The target was the HicB-like antitoxin of toxin-antitoxin system domain-containing protein from Anaerostipes caccae, possibly a single domain of it.

Target sequence: MMKQKMAYPIVLKRTDDGYYVSIPDFDTGTQGETIADAMEMARDAIGLIGTDMEDEGKELPEPNTISPEIVPGDIVTLVDVDFLEYRKK

Starting nanobody (VHH), numbered sequentially along the chain: QVQLVESGGGVVQTGDSLMLSCTVSGHTSSIYLMGWFRQTPRKQREFVAAIHTRHGRTIYGNSVKGRFTVSRDNAKNMVYLRMNSLKPEDTAVYFCAVTTKRSGLSVDADKYDYWGQGTQVTVSS

The predicted pose of the binder on its target:
Amino acid sequence: MMKQKMAYPIVLKRTDDGYYVSIPDFDTGTQGETIADAMEMARDAIGLIGTDMEDEGKELPEPNTISPEIVPGDIVTLVDVDFLEYRKK
Amino acid sequence: QVQLVESGGGVVQTGDSLMLSCTVSGHTSSIYLMGWFRQTPRKQREFVAAIHTRHGRTIYGNSVKGRFTVSRDNAKNMVYLRMNSLKPEDTAVYFCAVTTKRSGLSVDADKYDYWGQGTQVTVSS
Repeated sequence: MMKQKMAYPIVLKRTDDGYYVSIPDFDTGTQGETIADAMEMARDAIGLIGTDMEDEGKELPEPNTISPEIVPGDIVTLVDVDFLEYRKK
Repeated sequence: QVQLVESGGGVVQTGDSLMLSCTVSGHTSSIYLMGWFRQTPRKQREFVAAIHTRHGRTIYGNSVKGRFTVSRDNAKNMVYLRMNSLKPEDTAVYFCAVTTKRSGLSVDADKYDYWGQGTQVTVSS
């Protein structure tokens, strides 16, 4: 059964021209120009990976709320991803 | 194995357009993401653009957003980078790269498994 919604932690790291976004549960990263843009790019990345995994019969990772790579100034937040809504895109 | 060959580099002037091509051969069915990076002599490789093979989603580096377009021709197994409004700062060796990992829209060079040899783009004033 396809999971509809999951929430995953992300770490936003400020860069010279925006934010790098670490997505630890998927061992990947993305980027955005603003905090809001970075969060949306993270949702998109998670949606892409998750739908690819489910299409190949693999289970999504369970969210991990701990990240060992956080330094002062980093922003830690959660993003929810609706995988059913993502597939409609 | 996957092999990548870039073409289309050259010398152009500020404001010009140029299109890079990358021919992808070998076990292409396992590729999730195709991208472009660039390198100048004293800097680490900089992410430029990428396109997801199955969903067609794209992501762009902030310095090129609005000026560059990545696209793909599935029938020819090619990926393209159209570069408009070129600036001297765009001067670099441009590398085509792909990954066989489920990385979403990764900007991280270490997530890309296969790399071309690069093509030089030089933008003069």

All structures and binding outcomes here were computed predictions, and none was measured in an assay.

## Variant 1: R57K, L105V, D108F

When R57K, L105V and D108F were introduced into the starting design, predicted binding was greatly weakened. In CDR2, R57 had formed a salt bridge with the target's D44 and rested against its L48. In CDR3, L105 had also touched target L48, and D108 had hydrogen-bonded to target Y20. The variant could not be placed reliably on the target, so its contacts were unknown. Lysine kept the charge but had less reach, valine was shorter, and phenylalanine could not make the hydrogen bond. Any of these might have mattered.

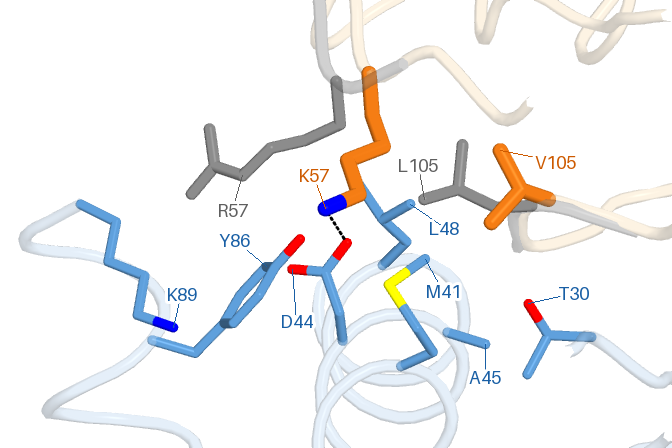
R57K and L105V near target M41, D44 and L48, with old side chains in gray, new ones in orange and target residues in blue. Each close-up shows one of several predicted models, with close polar atoms joined by dashes; the text follows the consensus of the predictions, so the two can differ.

## Variant 2: R57L

It was R57L alone that came next, and predicted binding worsened sharply. No dependable binding arrangement emerged. Leucine could in principle have kept the nonpolar contact with target L48, but it offered nothing to the carboxylate of target D44. That suggested the salt bridge was an important anchor.

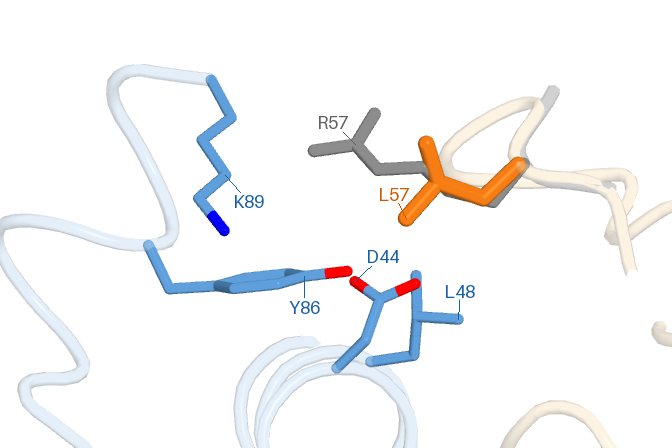
R57L laid onto the earlier design's pose, near target D44 and L48.

## Variant 3: Y32N, D108L, K111N

Y32N, D108L and K111N in the binder weakened predicted binding. Y32 in CDR1 had touched target D52 and hydrogen-bonded to target E56, while K111 in CDR3 had made a salt bridge and a hydrogen bond with target D27. Neither asparagine held a lasting contact, probably being too short. The binder's L108 still lay against target Y20, but without the hydrogen bond. Elsewhere, binder H52, R54 and L105 lost interactions with target D52, E56 and L48, respectively. The losses were too widespread to assign to one mutation.

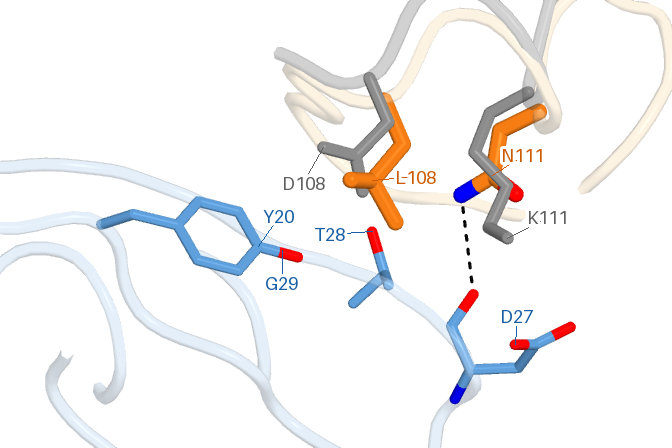
D108L and K111N beside target Y20 and D27.

## Variant 4: Y32V, R57D, R102G

For Y32V, R57D and R102G, the predicted outcome was a large loss of affinity, with the binder's position left uncertain. R102 in CDR3 had lain across target D52, M53 and K58 and paired with target E56, and glycine had no side chain to replace it. Valine at 32 lacked tyrosine's hydrogen-bonding group. Aspartate at 57 would have faced target D44 with the same charge, a plausible source of repulsion, although its effect was not isolated.

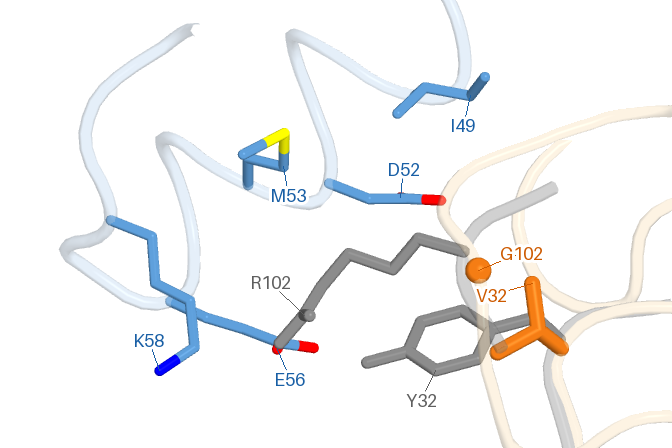
R102G and Y32V laid onto the earlier design's pose, near target D52, M53 and E56.

## Variant 5: G104N, S106P

The variant carrying G104N and S106P showed a steep drop in predicted affinity and had no trustworthy docked structure. Both original CDR3 residues had only grazed the target, G104 at A45, L48 and I49, and S106 at T28 and G29. Such light contacts did not explain the drop. Asparagine may have crowded a tight space, or proline may have distorted the backbone next to binder V107, which hydrogen-bonded to the target's strand at G29.

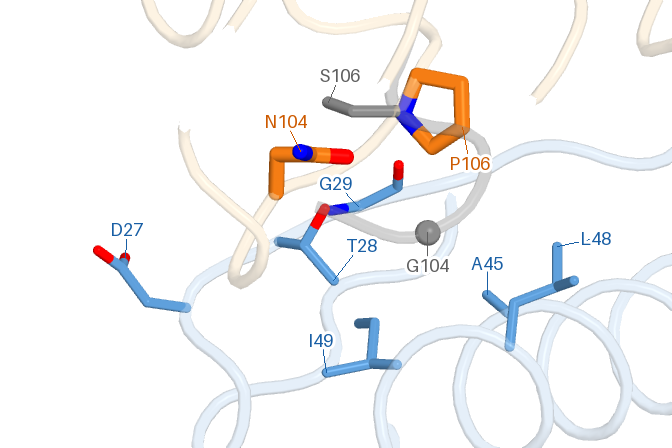
G104N and S106P laid onto the earlier design's pose, near target T28, G29, A45 and L48.

## Variant 6: R57S, I59L, D108H

When R57S, I59L and D108H were introduced into the running best, still the starting design, predicted binding was much weaker. The modelled complex was too uncertain to interpret. Serine could not reproduce the salt bridge to target D44, leucine reshaped the CDR2 side chain that had met target M41, and histidine put a ring beside target Y20. Given variant 2, losing R57 could have been enough, so little was learned about the other mutations.

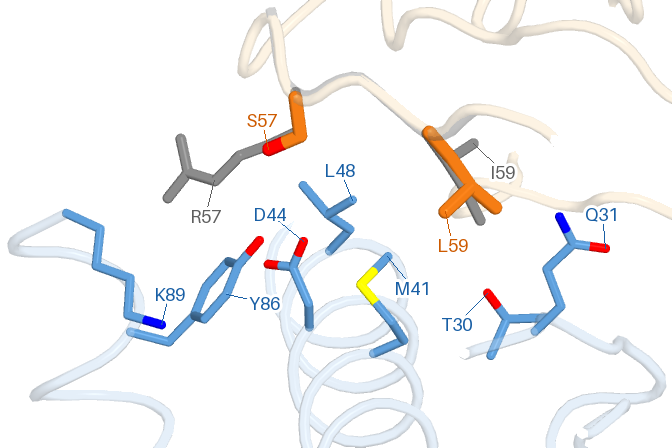
R57S and I59L laid onto the earlier design's pose, near target M41, D44 and L48.

## Variant 7: H55R

The next mutation was H55R in CDR2, and predicted binding improved greatly. Histidine had touched target L48 and hydrogen-bonded to target D52. Arginine gave up that bond, kept the L48 contact and reached the target's C-terminal end, lying against Y86 and R87 and hydrogen-bonding to the backbone of Y86, R87 and K89. Its length and hydrogen-bond donors probably suited the backbone carbonyls there. The binder's framework residue N62 also gained a hydrogen bond to target D17. This variant became the running best.

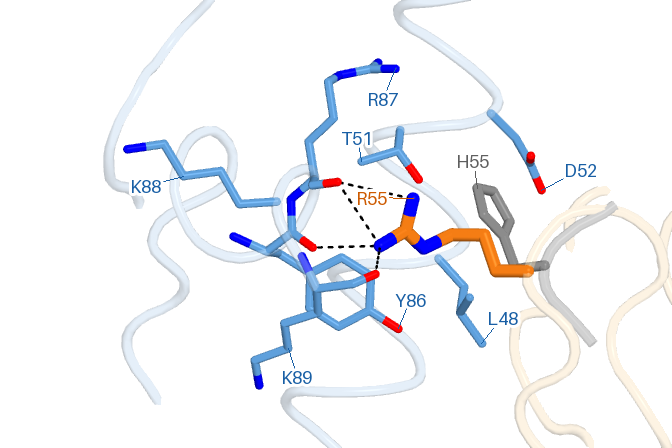
H55R with target L48, D52, Y86, R87 and K89.

## Variant 8: Y32K, R102F, S103L

Y32K, R102F and S103L in the binder strengthened predicted binding. K32 turned the hydrogen bond with target E56 into a salt bridge. F102 gave up arginine's salt bridge to that residue but spread over target D52, M53, E56 and K58, and it removed a positive charge from beside K58. L103 kept serine's backbone hydrogen bond to target T28 and added side-chain contact there.

Elsewhere, binder R54 switched from target D52 and E56 to target D55, and binder V107 and D108 gained hydrogen bonds to the backbone of target G29. Charges may have been better distributed, but no mutation could be credited alone. All were carried forward.

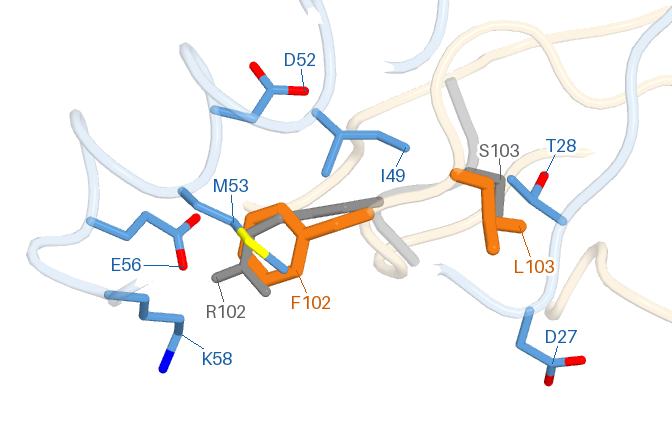
R102F and S103L near target T28, D52, M53, E56 and K58.

## Variant 9: L103F, D108Q

For L103F and D108Q, the predicted outcome was essentially no change in affinity. F103 kept the backbone bond to target T28 and extended its contact to target D27. Q108 preserved the hydrogen bond and contact with target Y20, suggesting that a negative charge was not essential there. Binder positions 107 and 108 both lost their bonds to target G29, so gains and losses may have balanced. Neither mutation was kept.

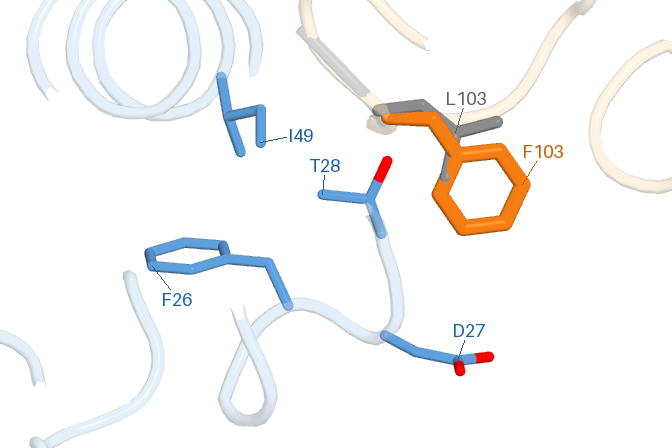
L103F beside target F26, D27 and T28.

## Variant 10: R54H, F102S, L103I

The variant with R54H, F102S and L103I gave a large predicted loss of affinity. In CDR2, histidine at 54 lost arginine's salt bridge to target D55 and found no stable partner. S102 hydrogen-bonded to target E56 but gave up the broad contact of the phenyl ring, and I103 retained only the backbone bond to target T28. Binder R55 also lost its hold on target Y86. The shorter, largely neutral histidine seemed a poor match for this acidic surface, though its share of the loss was unknown.

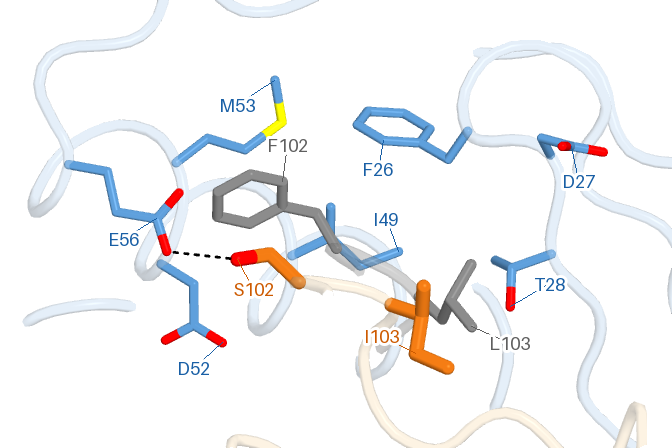
F102S and L103I near target T28, D52, M53 and E56.

## Variant 11: I59L, F102G

When I59L and F102G were introduced into the running best, predicted binding was weakened. L59 only brushed target T30 and M41, where isoleucine had sat against M41. G102 left the target patch of D52, M53, E56 and K58 and made only glancing contact with I49. Binder R55 also lost its bonds to target Y86 and K89. Poorer packing at either mutated site, or a more flexible CDR3, could have been responsible.

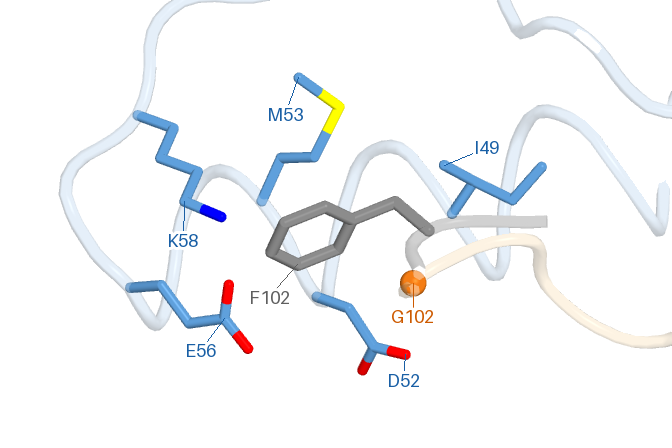
F102G near target I49, D52, M53, E56 and K58.

## Variant 12: L103A

It was L103A that was examined next, and predicted binding held about level. Alanine lost the side-chain contact with target T28 but kept the backbone hydrogen bond. The bonds from binder V107 and D108 to target G29 disappeared, while binder K111 regained one to target D27. Side-chain bulk at 103 therefore appeared to contribute little, and L103 stayed in the running best.

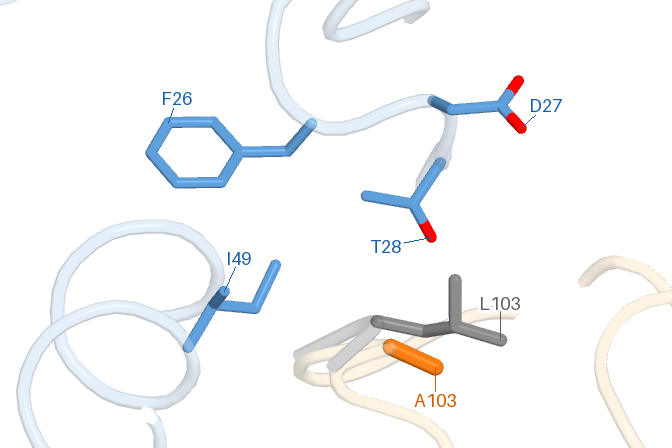
L103A beside target D27 and T28.

## Variant 13: R57Y

R57Y in the binder greatly weakened predicted binding. Tyrosine touched target D44 and hydrogen-bonded to it, but the salt bridge and the contacts with target L48 and K89 were gone. Binder L103 also lost its backbone bond to target T28, with binder L105 forming one instead, which hinted at a shift in CDR3. A neutral hydrogen bond was apparently no substitute for arginine's charge and shape, even though it removed a positive charge from beside target K89.

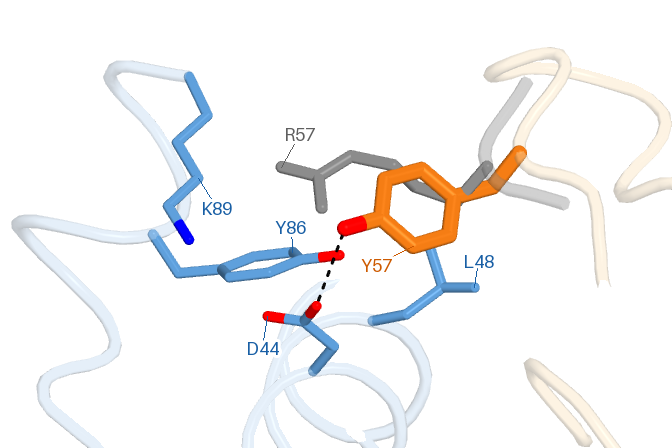
R57Y with target D44, L48, Y86 and K89.

## Variant 14: T100L, F102P, L103T

For T100L, F102P and L103T, the predicted outcome was a loss of affinity. Position 100 in CDR3 stayed out of regular contact with the target as either residue. P102 touched target I49, D52 and M53 but no longer reached E56 or K58, and T103 kept only the backbone bond to target T28. The contact area shrank, but the cause was unclear, since leucine at 100 could also have altered the loop from within.

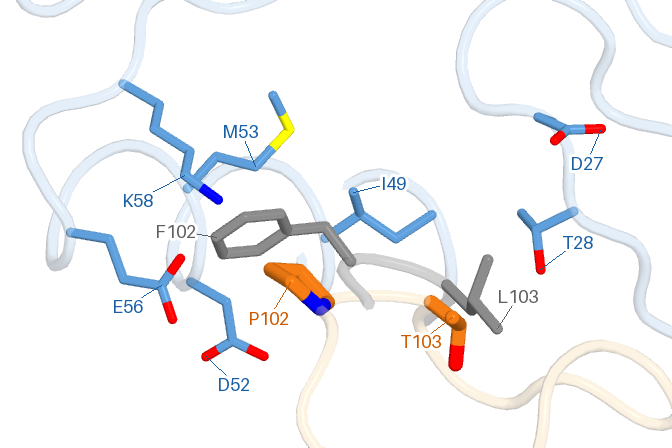
F102P and L103T near target T28, I49, D52 and M53.

## Variant 15: R54K, F102K

The variant with R54K and F102K left predicted affinity about the same. K54 preserved the salt bridge to target D55. K102 lay along target D52, M53 and E56 and formed a salt bridge with E56, while binder R55 lost target Y86 and picked up T51. Lysine's charge and long nonpolar stem seemed an adequate match at both sites. The running best was unchanged.

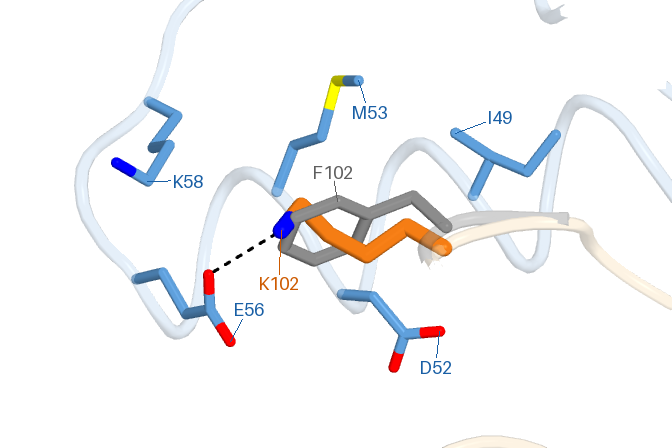
F102K near target D52, M53, E56 and K58.

## Variant 16: H52P, R57G, G104L

When H52P, R57G and G104L were introduced into the running best, predicted binding fell sharply, and no credible placement was found. H52 in CDR2 had touched target L48 and hydrogen-bonded to target D52, a bond proline could not supply. Glycine at 57 removed the side chain that paired with target D44, and leucine at 104 added bulk close to target A45, L48 and I49. The loss of R57 might have sufficed, leaving the other effects unresolved.

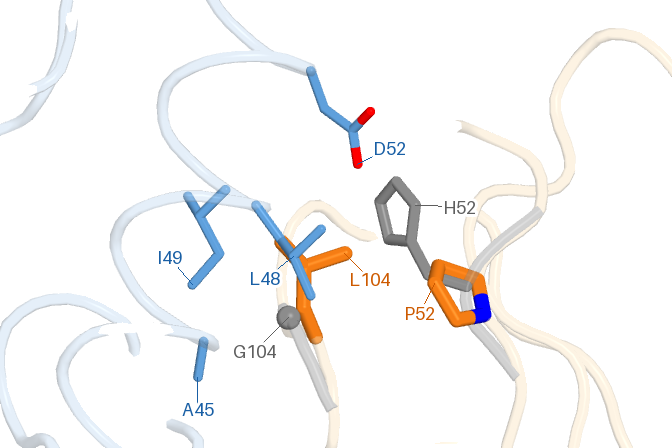
G104L and H52P laid onto the earlier design's pose, near target A45, L48, I49 and D52.

## Variant 17: L33E, F102P

It was L33E and F102P that were paired here, and predicted binding improved. L33 in CDR1 had made no persistent target contact, and the glutamate replacing it sat near the like charge of target D52. P102 touched only that aspartate. Binder R55 lost target L48 and Y86, settling against target T51 and near the positive R87.

These contacts did not explain the gain. Proline may have stiffened CDR3, but it had also been present in variant 14, which was predicted to bind less well, so any benefit would have depended on the other residues. Both mutations were carried forward.

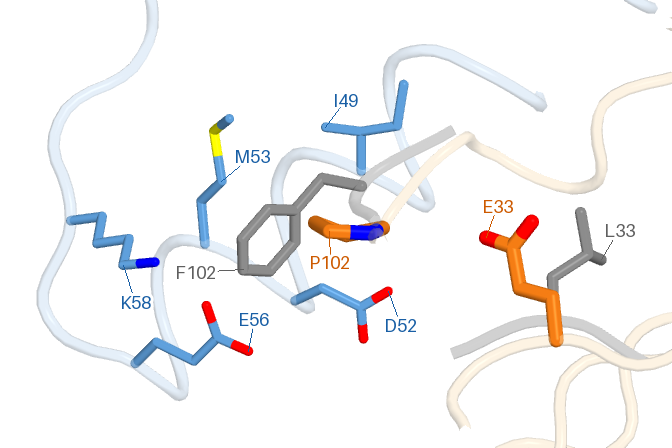
F102P and L33E, with target D52, M53 and E56 among the residues drawn.

## Final design

Variant 17 was the best design overall. It differed from the start by Y32K, L33E, H55R, R102P and S103L, and it had a confidently modelled interface and far better predicted binding.

Final sequence: QVQLVESGGGVVQTGDSLMLSCTVSGHTSSIKEMGWFRQTPRKQREFVAAIHTRRGRTIYGNSVKGRFTVSRDNAKNMVYLRMNSLKPEDTAVYFCAVTTKPLGLSVDADKYDYWGQGTQVTVSS

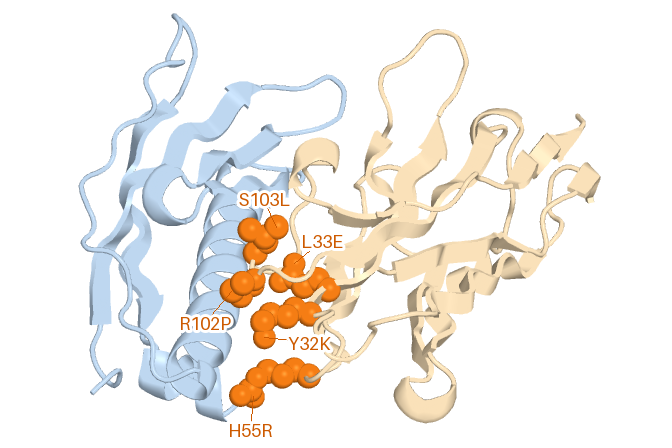
The whole final complex, with the target in pale blue, the binder in pale orange and side chains that differ from the start as orange spheres.

## What the predictions favored

The predictions favored positive side chains facing the target's acidic helical surface. The clearest case was binder R57, paired with target D44: every variant that replaced it fared far worse, including the single changes to leucine and tyrosine. Arginine or lysine suited binder position 54 opposite target D55, and binder K32 paired with target E56. Arginine at binder position 55 gave the only isolated gain, although its bonds to the target's C-terminal backbone did not persist in the final model.

Between the charges, the favored designs kept binder H52 and L105 against target L48, and binder I59 against target M41. Along the target's strand, they used the backbone of binder residues 103 and 107 to bond with T28 and G29, a hydrogen-bonding side chain at 108 for Y20, and K111 for D27. Position 103 accepted small or large nonpolar residues. Position 102 accommodated phenylalanine, lysine or proline, depending on the accompanying mutations.

Above all, the predictions argued against replacing R57. More tentatively, because these changes came only in combinations, they disfavored glycine or serine at binder position 102, bulk at 104, proline at 52 or 106, and short neutral residues in place of those reaching the target's acidic side chains.